# Designing a minibinder for a Flavihumibacter 2'-5' RNA ligase family protein

A histidine on one of the target's strands met both an acidic loop and an aromatic ring of the starting binder. The target was a 2'-5' RNA ligase family protein from Flavihumibacter, and the binder was 67 residues long. Nothing here was made or assayed, so every structure and outcome is a computed prediction.

Target sequence: MHPNQQADDWYDQSMETGISLLETGNYAVDPHLLSQYDNRYGISLLIRPAPAINLNIQDFLDALKKIDPNQYYYPSSDIHVTVLTIISCLPGFQLNQIQADDYINLVANSLYDCSPFQLEFKGVTLSSGAVLVRGHPVDDQLNHIRENIRTAFKASRLLHSIDERYTIITAHSSVVRYQYPIENIPAWIYKIREFQNYDFGMQTVDTLELVFNDWFMRKDKVRILKEIQLHEEGKTEPFTR

Starting binder: MKAELEVEDGDFRAIKYEKDGETYVAVMAYNDDGDDDDFLIGQEKADPKNKDELLEIAQKFFDETFK

Predicted complex (target, then binder):
Amino acid sequence: MHPNQQADDWYDQSMETGISLLETGNYAVDPHLLSQYDNRYGISLLIRPAPAINLNIQDFLDALKKIDPNQYYYPSSDIHVTVLTIISCLPGFQLNQIQADDYINLVANSLYDCSPFQLEFKGVTLSSGAVLVRGHPVDDQLNHIRENIRTAFKASRLLHSIDERYTIITAHSSVVRYQYPIENIPAWIYKIREFQNYDFGMQTVDTLELVFNDWFMRKDKVRILKEIQLHEEGKTEPFTR
Amino acid sequence: MKAELEVEDGDFRAIKYEKDGETYVAVMAYNDDGDDDDFLIGQEKADPKNKDELLEIAQKFFDETFK
């Protein structure tokens, strides 16, 4: 059993609602998804899926491409799980508007007591405009990481947008976004249901990326500010740099 | 088949739509802290007659989900 039943309930509800929206033509498409005028940037903390998991995800995307090749399929370089968005992507936000070292130090110091954890990638779900891979932490470490960072930023004077209204509890990854109407909805839904419980693999998460990112986390636009190591059992030294 | 009504609040969006002759409301939480799309937090049979009634249903869904 996964330790976060609320997230599992959300995945299931989102799947069934997403199917209903697809069936009725009420799903969202963004024909301007790749617009050169998209200048939204922010600060986020990410998990990168391991290479073996990315390969399994790409096999799933290849199956979807056979049904509808014209949607937006994330390349492996851009696939991620968001731990938290620290500064929501805003039009025109530039890295020089903040002191990146302050963010690096606050995040690293918040995580000194956080351990590596297992993240299972299994099954898929839907948003109104995307296909998502479900992530399932096997313990409470991701929640602990999130709470440490939330507490630290909310007590700081640094610019952030963490949890302004609602609190993220899932560990999902967007892998497809709809940019055109889907040509064969029944075939699309059928393929999605085939992967509803598909095992993409298990990963030990021991590294998080603090990034300056565009909305879609594109490799050529993302700047890694710091790779932060999670310490194994018995960690005793806070980050001091 | 397009939505009959739609509302937004800074934290969520909701639509009223028709499926198989019945009227439904779907509620989506915005992920302002993420880079991703909204979360579909629920749907139910309902027939709100205007945007204020739709907003009331959506606010109840959001509050029950994220309380």

That histidine was target H172. The binder's loop from D32 to D37 reached it, along with target H80, T85 and S174. Binder F39 and F66 lay against target W10 and Y166, while the binder's N-terminus and second strand met target S20 to N26.

Edited positions always belong to the binder, and residues numbered above 67 to the target. Each design was built from and compared with the incumbent, the best design up to that point.

## The acidic loop and its aromatic neighbours

The first design combined Y to S at position 30, D to N at position 33 and D to F at position 36, and was predicted to destabilize the complex. Binder S30 contacted R165, and N33 kept the backbone hydrogen bond to T85. Binder F36 exchanged hydrogen bonds to H172 and S174 for packing against S127, L132 and H172, while F39 came away from H172. That exchange may have been costly, but the edits could not be judged separately.

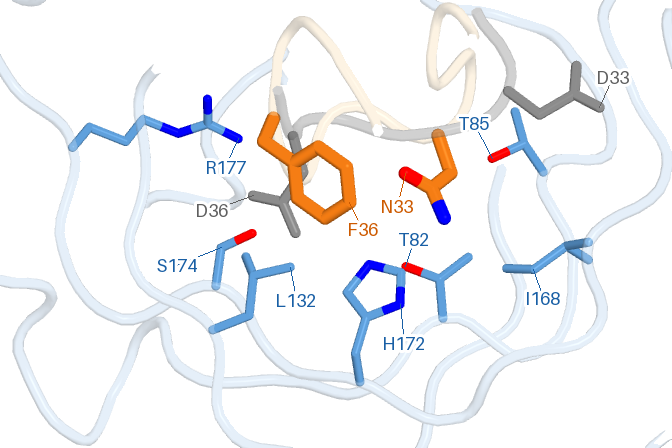
D to N at position 33 and D to F at position 36 near target T85 and H172, with the old binder overlaid on the new pose, old side chains gray, new ones orange and target residues blue. Only one of the repeated predictions is pictured each time, with dashes for its possible hydrogen bonds; a bond that most other predictions lack is treated as absent in the text.

A to V at position 3, N to D at position 31 and D to N at position 35 also lowered predicted stability. Binder V3 lost the backbone hydrogen bond to target N26, and position 31 stayed peripheral. Binder D35 had engaged H80, R177, W215 and M217, whereas N35 held only R177, through its backbone. A neutral amide may have been a poor substitute for the carboxylate beside H80.

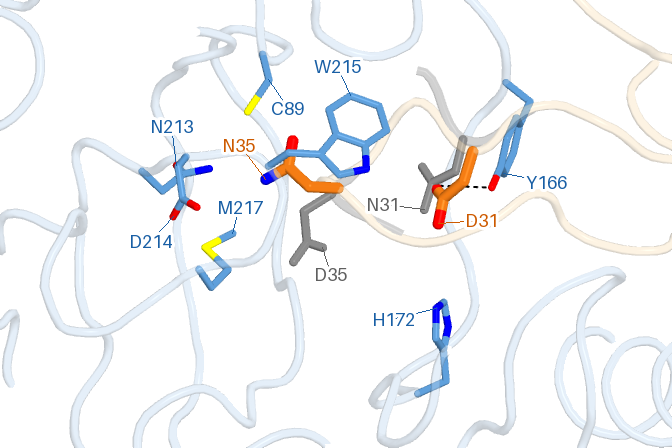
D to N at position 35 and N to D at position 31, with target Y166, H172, W215 and M217.

With A to L at position 26, D to Q at position 33 and F to I at position 39, the predicted destabilization was large. The binder could not be placed reliably, so its new contacts were unknown. Binder F39 had nestled among target W10, Y166, T170 and H172, a surface that plausibly suited a flat ring better than a branched chain.

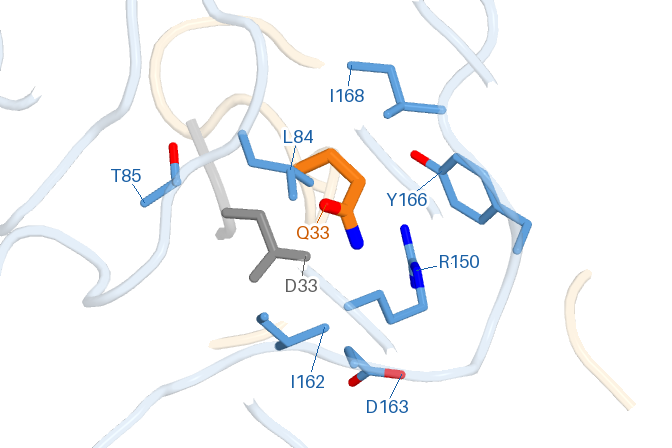
D to Q at position 33, with target T85, Y166 and I168.

D to T at position 32 with F to L at position 66 was predicted to destabilize the complex. Binder T32 traded a backbone hydrogen bond to S88 for bonds to C89 and R165. Binder L66 touched R165 instead of target W10 and Y166, suggesting a cost from lost aromatic packing. The starting design remained the incumbent.

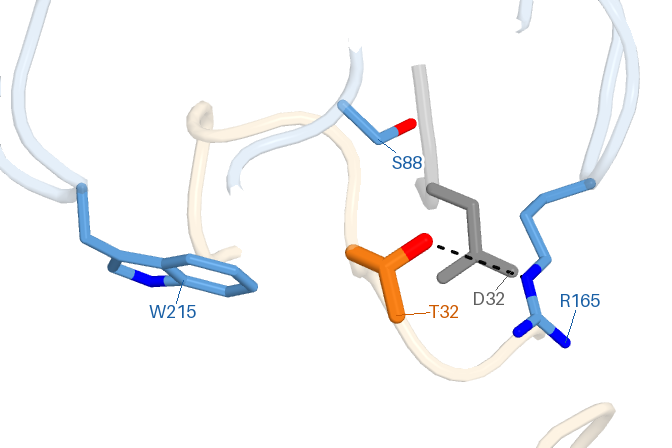
D to T at position 32, with target S88, R165 and W215.

## The N-terminus and the loop

M to S at position 1, K to N at position 2 and D to N at position 11 were together predicted to stabilize the complex, and this design became the incumbent. Binder K2 had only grazed target N26, but N2 hydrogen-bonded to it through the backbone and also bonded to the backbone of target T24. Binder S1 kept a bond to target N26, and N11 stayed marginal. Short polar side chains seemed to suit this edge, although new hydrogen bonds from binder N31 to Y166 and D32 to S88 may also have helped.

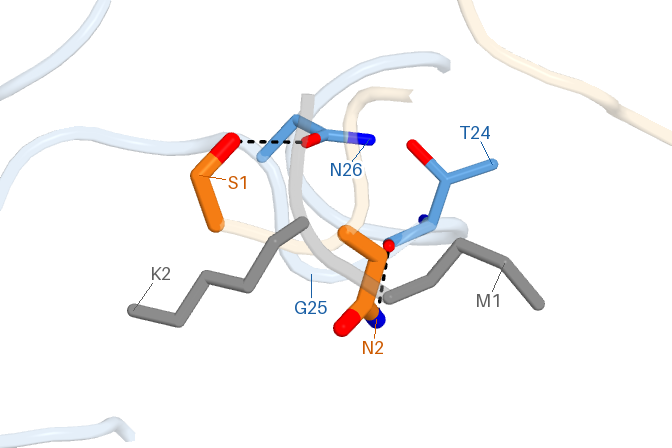
K to N at position 2 and M to S at position 1, beside target T24, G25 and N26.

G to L at position 34 left predicted stability essentially unchanged and was not kept. The glycine's backbone hydrogen bond to W215 gave way to leucine packing against H172, so gain and loss may have cancelled.

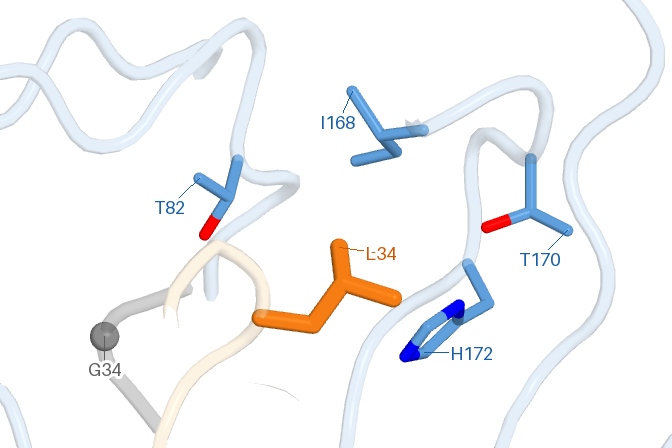
G to L at position 34 near target I168 and H172, with the old binder overlaid on the new pose.

On its own, D to T at position 32 made no appreciable difference to predicted stability, so the aspartate stayed. Threonine gave up S88, remained against R165 and formed a backbone hydrogen bond to T85. This pointed to binder L66 as the likelier problem in the earlier pair, though the incumbent had since changed.

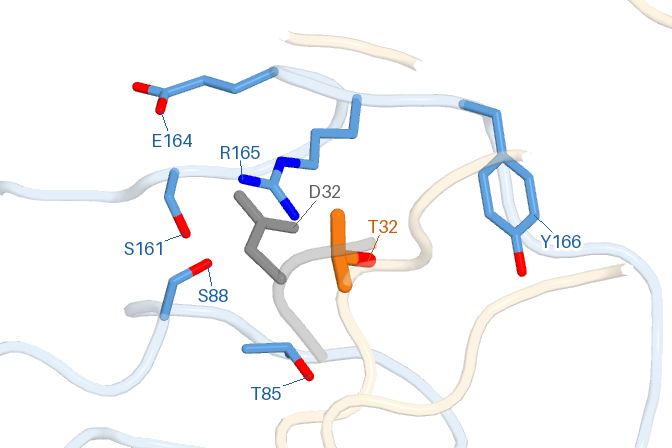
D to T at position 32, with target T85, S88 and R165.

Y to Q at position 30 with I to S at position 41 was predicted to destabilize the complex severely. No trustworthy binding geometry emerged. Binder Y30 had leaned on R165, while I41 hardly reached target Q13. Isoleucine favors strands, so serine might have weakened the binder's own fold, but the contacts could not settle this.

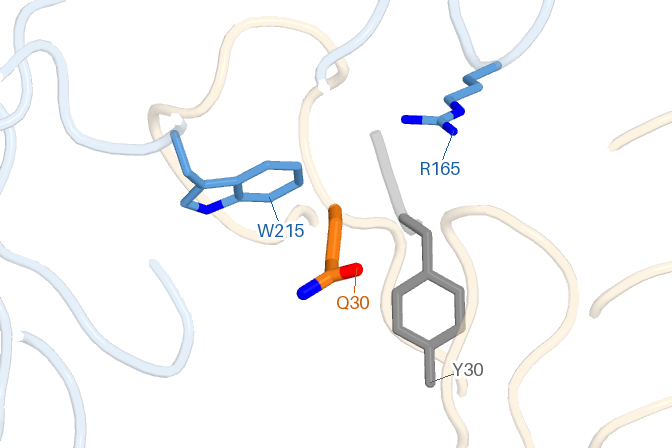
Y to Q at position 30, with target R165 and W215.

Predicted stability fell with N to Y at position 2 and D to Y at position 32. Binder Y2 rested against target G25 without the hydrogen bonds to target T24 and N26, and binder Y32 kept R165 but lost S88. At both sites, a bulky ring apparently failed to repay the polar contacts it displaced.

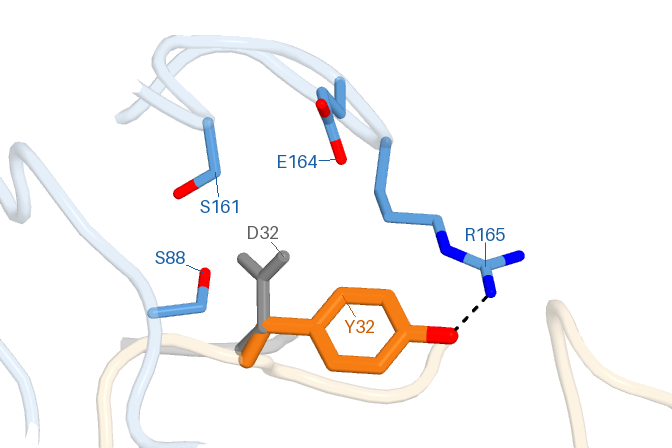
D to Y at position 32, with target S88, E164 and R165.

G to A at position 34 was predicted to stabilize the complex and was carried forward. Packing against W215 replaced the backbone hydrogen bond to it. Binder D35 also gained W215, and D32 swapped S88 for a salt bridge with R165. As the only edit, alanine earned the credit. Its methyl probably fitted beside the tryptophan or restrained the loop, whereas the larger leucine had settled against H172 without benefit.

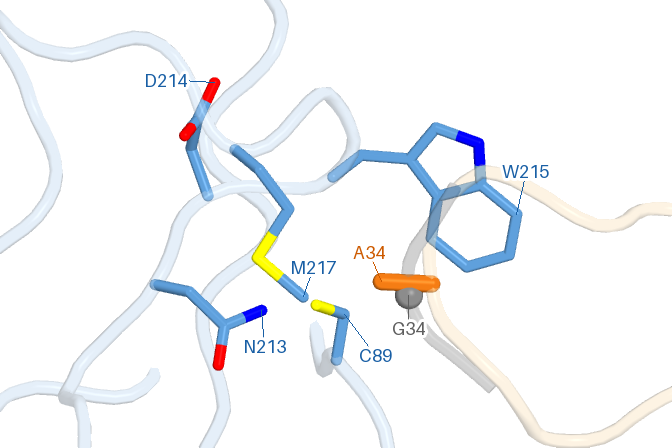
G to A at position 34, with target C89, W215 and M217.

N to Q at position 2, A to Y at position 29 and D to Y at position 33 strongly destabilized the modelled complex. Binder Y29 gained packing with target W10 and Y166, but binder Q2 lost the hydrogen bonds to target T24 and N26, and binder Y33 lost the one to T85. The salt bridge to R165 went too. The added aromatic contact seemed too little to offset these polar losses.

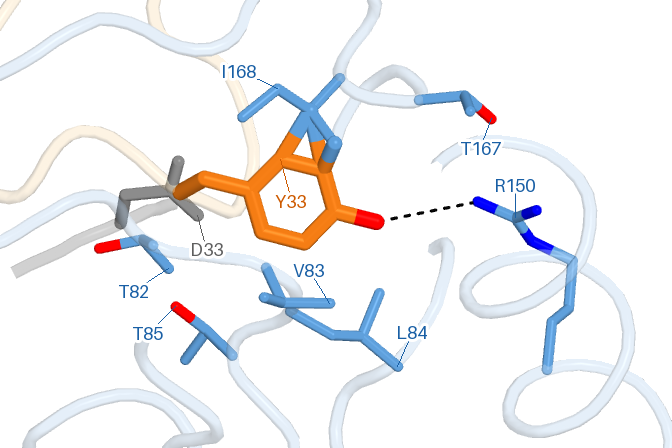
D to Y at position 33, with target T82, T85 and I168.

## The strands and the adjoining loop

Pairing D to N at position 33 with L to I at position 40 was predicted to stabilize the complex, giving a new incumbent. Binder N33 preserved the contacts with T82 and T85, so these apparently needed no charge. On the fourth strand, binder I40 stayed against target S14, T17, S127 and S128 but left target L21. The contacts offered no clear explanation, though isoleucine's preference for strands may have contributed.

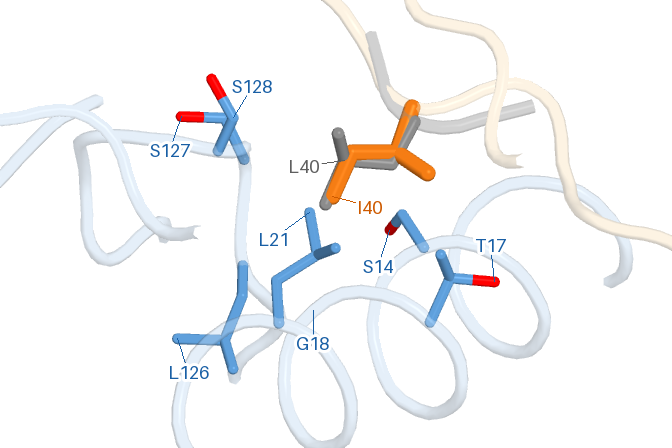
L to I at position 40, among target S14, T17, L21 and S127.

Y to E at position 17 and E to A at position 18 brought a steep drop in predicted stability, and the binder's placement became uncertain. On the second strand, binder Y17 had covered target S20, L21 and T24, while binder E18 made scant contact. Replacing a ring with a charge against this partly nonpolar helix face was the likelier cause.

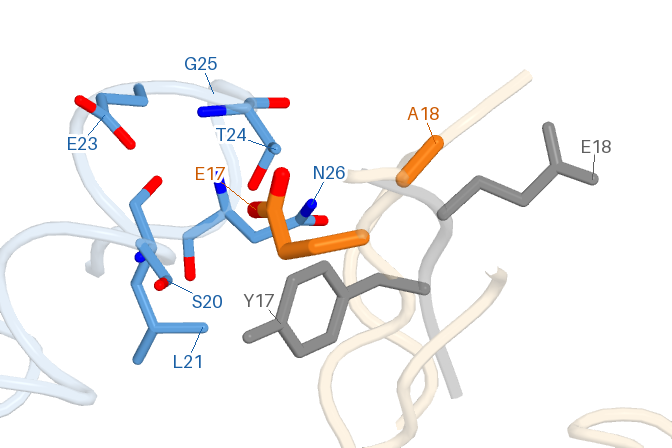
Y to E at position 17 and E to A at position 18 near target S20, L21 and T24, with the variant overlaid on the earlier pose.

N to G at position 31, D to F at position 36 and Q to M at position 43 were predicted to stabilize the complex, and all passed into the incumbent. Binder G31 gave up a hydrogen bond to Y166. Binder F36 lost the bonds to H172 and S174 but lay among T82, Y166, I168 and H172, and M43 reached target E16 as well as T17. The same phenylalanine had faced S127 and L132 in the first design. Perhaps glycine made room for it near Y166, but no design isolated these edits.

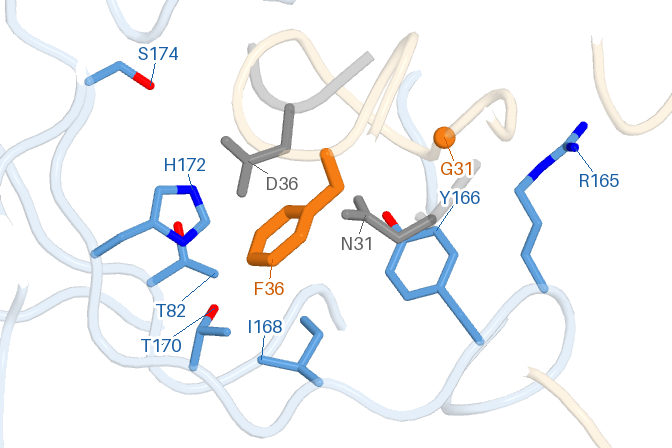
D to F at position 36 and N to G at position 31, with target T82, Y166, I168 and H172.

A to G at position 26 with D to E at position 35 was predicted to destabilize the complex greatly. Binder E35 still bonded to H80 and T82 but lost S174 and H172, and binder D32 parted from Y166. The longer acid may have pushed the loop out of position. Binder A26 had made little contact and G26 made none consistently, but glycine could have loosened the third strand.

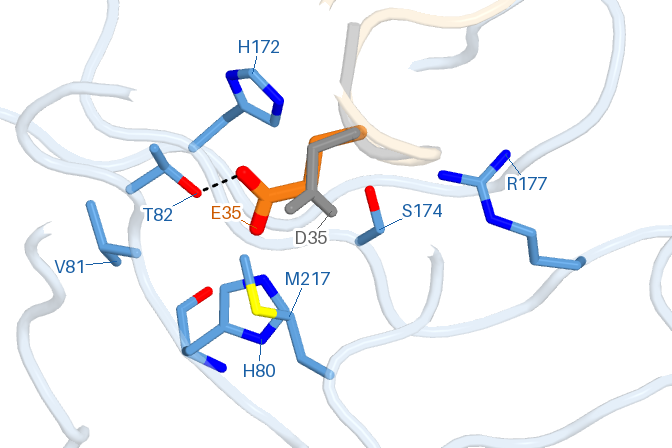
D to E at position 35, with target H80, T82, H172 and S174.

For A to L at position 3, D to E at position 38 and I to L at position 40, the prediction was a much less stable complex. Binder L3 lost the backbone hydrogen bond to target N26, and the neighbouring binder N2 lost its bonds as well. Binder E38 held S128 by its side chain but no longer by its backbone, and L40 shifted from S127 and S128 toward target Q13 and S14. Since earlier incumbents had tolerated leucine there, the other edits probably contributed.

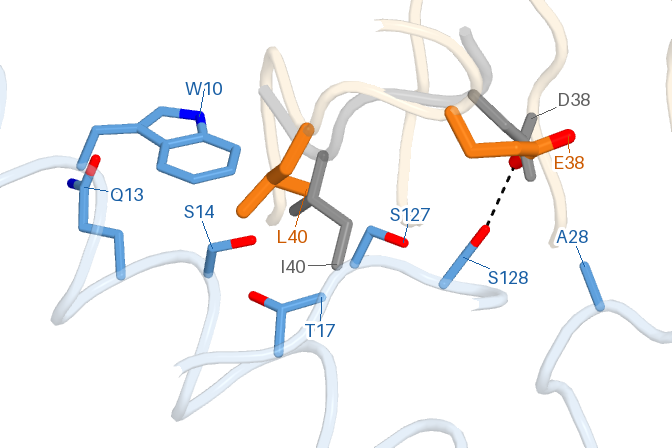
I to L at position 40 and D to E at position 38, with target S14, T17, S127 and S128.

## The whole interface

The best design overall was the incumbent carrying S1, N2, N11, G31, N33, A34, F36, I40 and M43. It was predicted to form a far more stable complex than the starting binder, with a confidently modelled interface.

Final binder: SNAELEVEDGNFRAIKYEKDGETYVAVMAYGDNADFDDFIIGMEKADPKNKDELLEIAQKFFDETFK

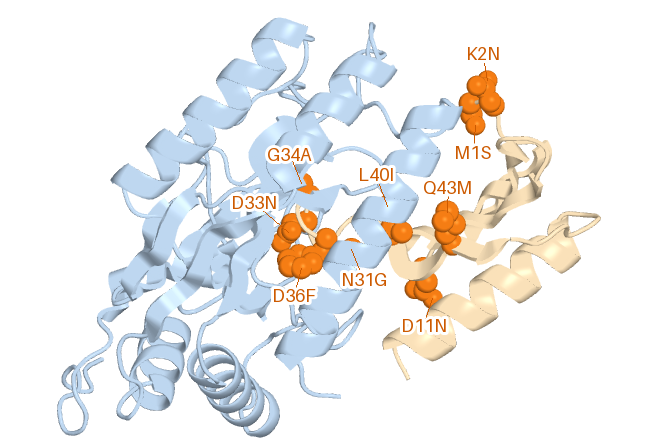
The final complex, with the target pale blue, the binder pale orange and side chains that differ from the start as orange spheres.

The predictions favored a loop that mixed short polar residues with well-placed nonpolar ones. Binder D35 bonded to H80, T82 and S174, D32 to S88, R165 and Y166, and N33 to T85. Alanine at position 34, against W215, was the only gain traced to a single edit. Phenylalanine at position 36 was favored in the design where it lay among Y166, I168 and H172.

Outside the loop, the favored binder had small residues at positions 1 to 3 bonding to target T24 and N26, a tyrosine at 17 on the target's helix and a lysine at 19 paired with target E23. It held S128 with aspartate at 38, met target T17 with nonpolar side chains at 40 and 43, and kept aromatic rings at 39 and 66 against target W10 and Y166.

Mostly on the evidence of combined edits, the predictions argued against removing the rings at 17, 39 and 66, lengthening the acids at 35 and 38, neutralizing position 35, or putting bulky side chains at 2, 3, 32 and 33, where compact residues made hydrogen bonds.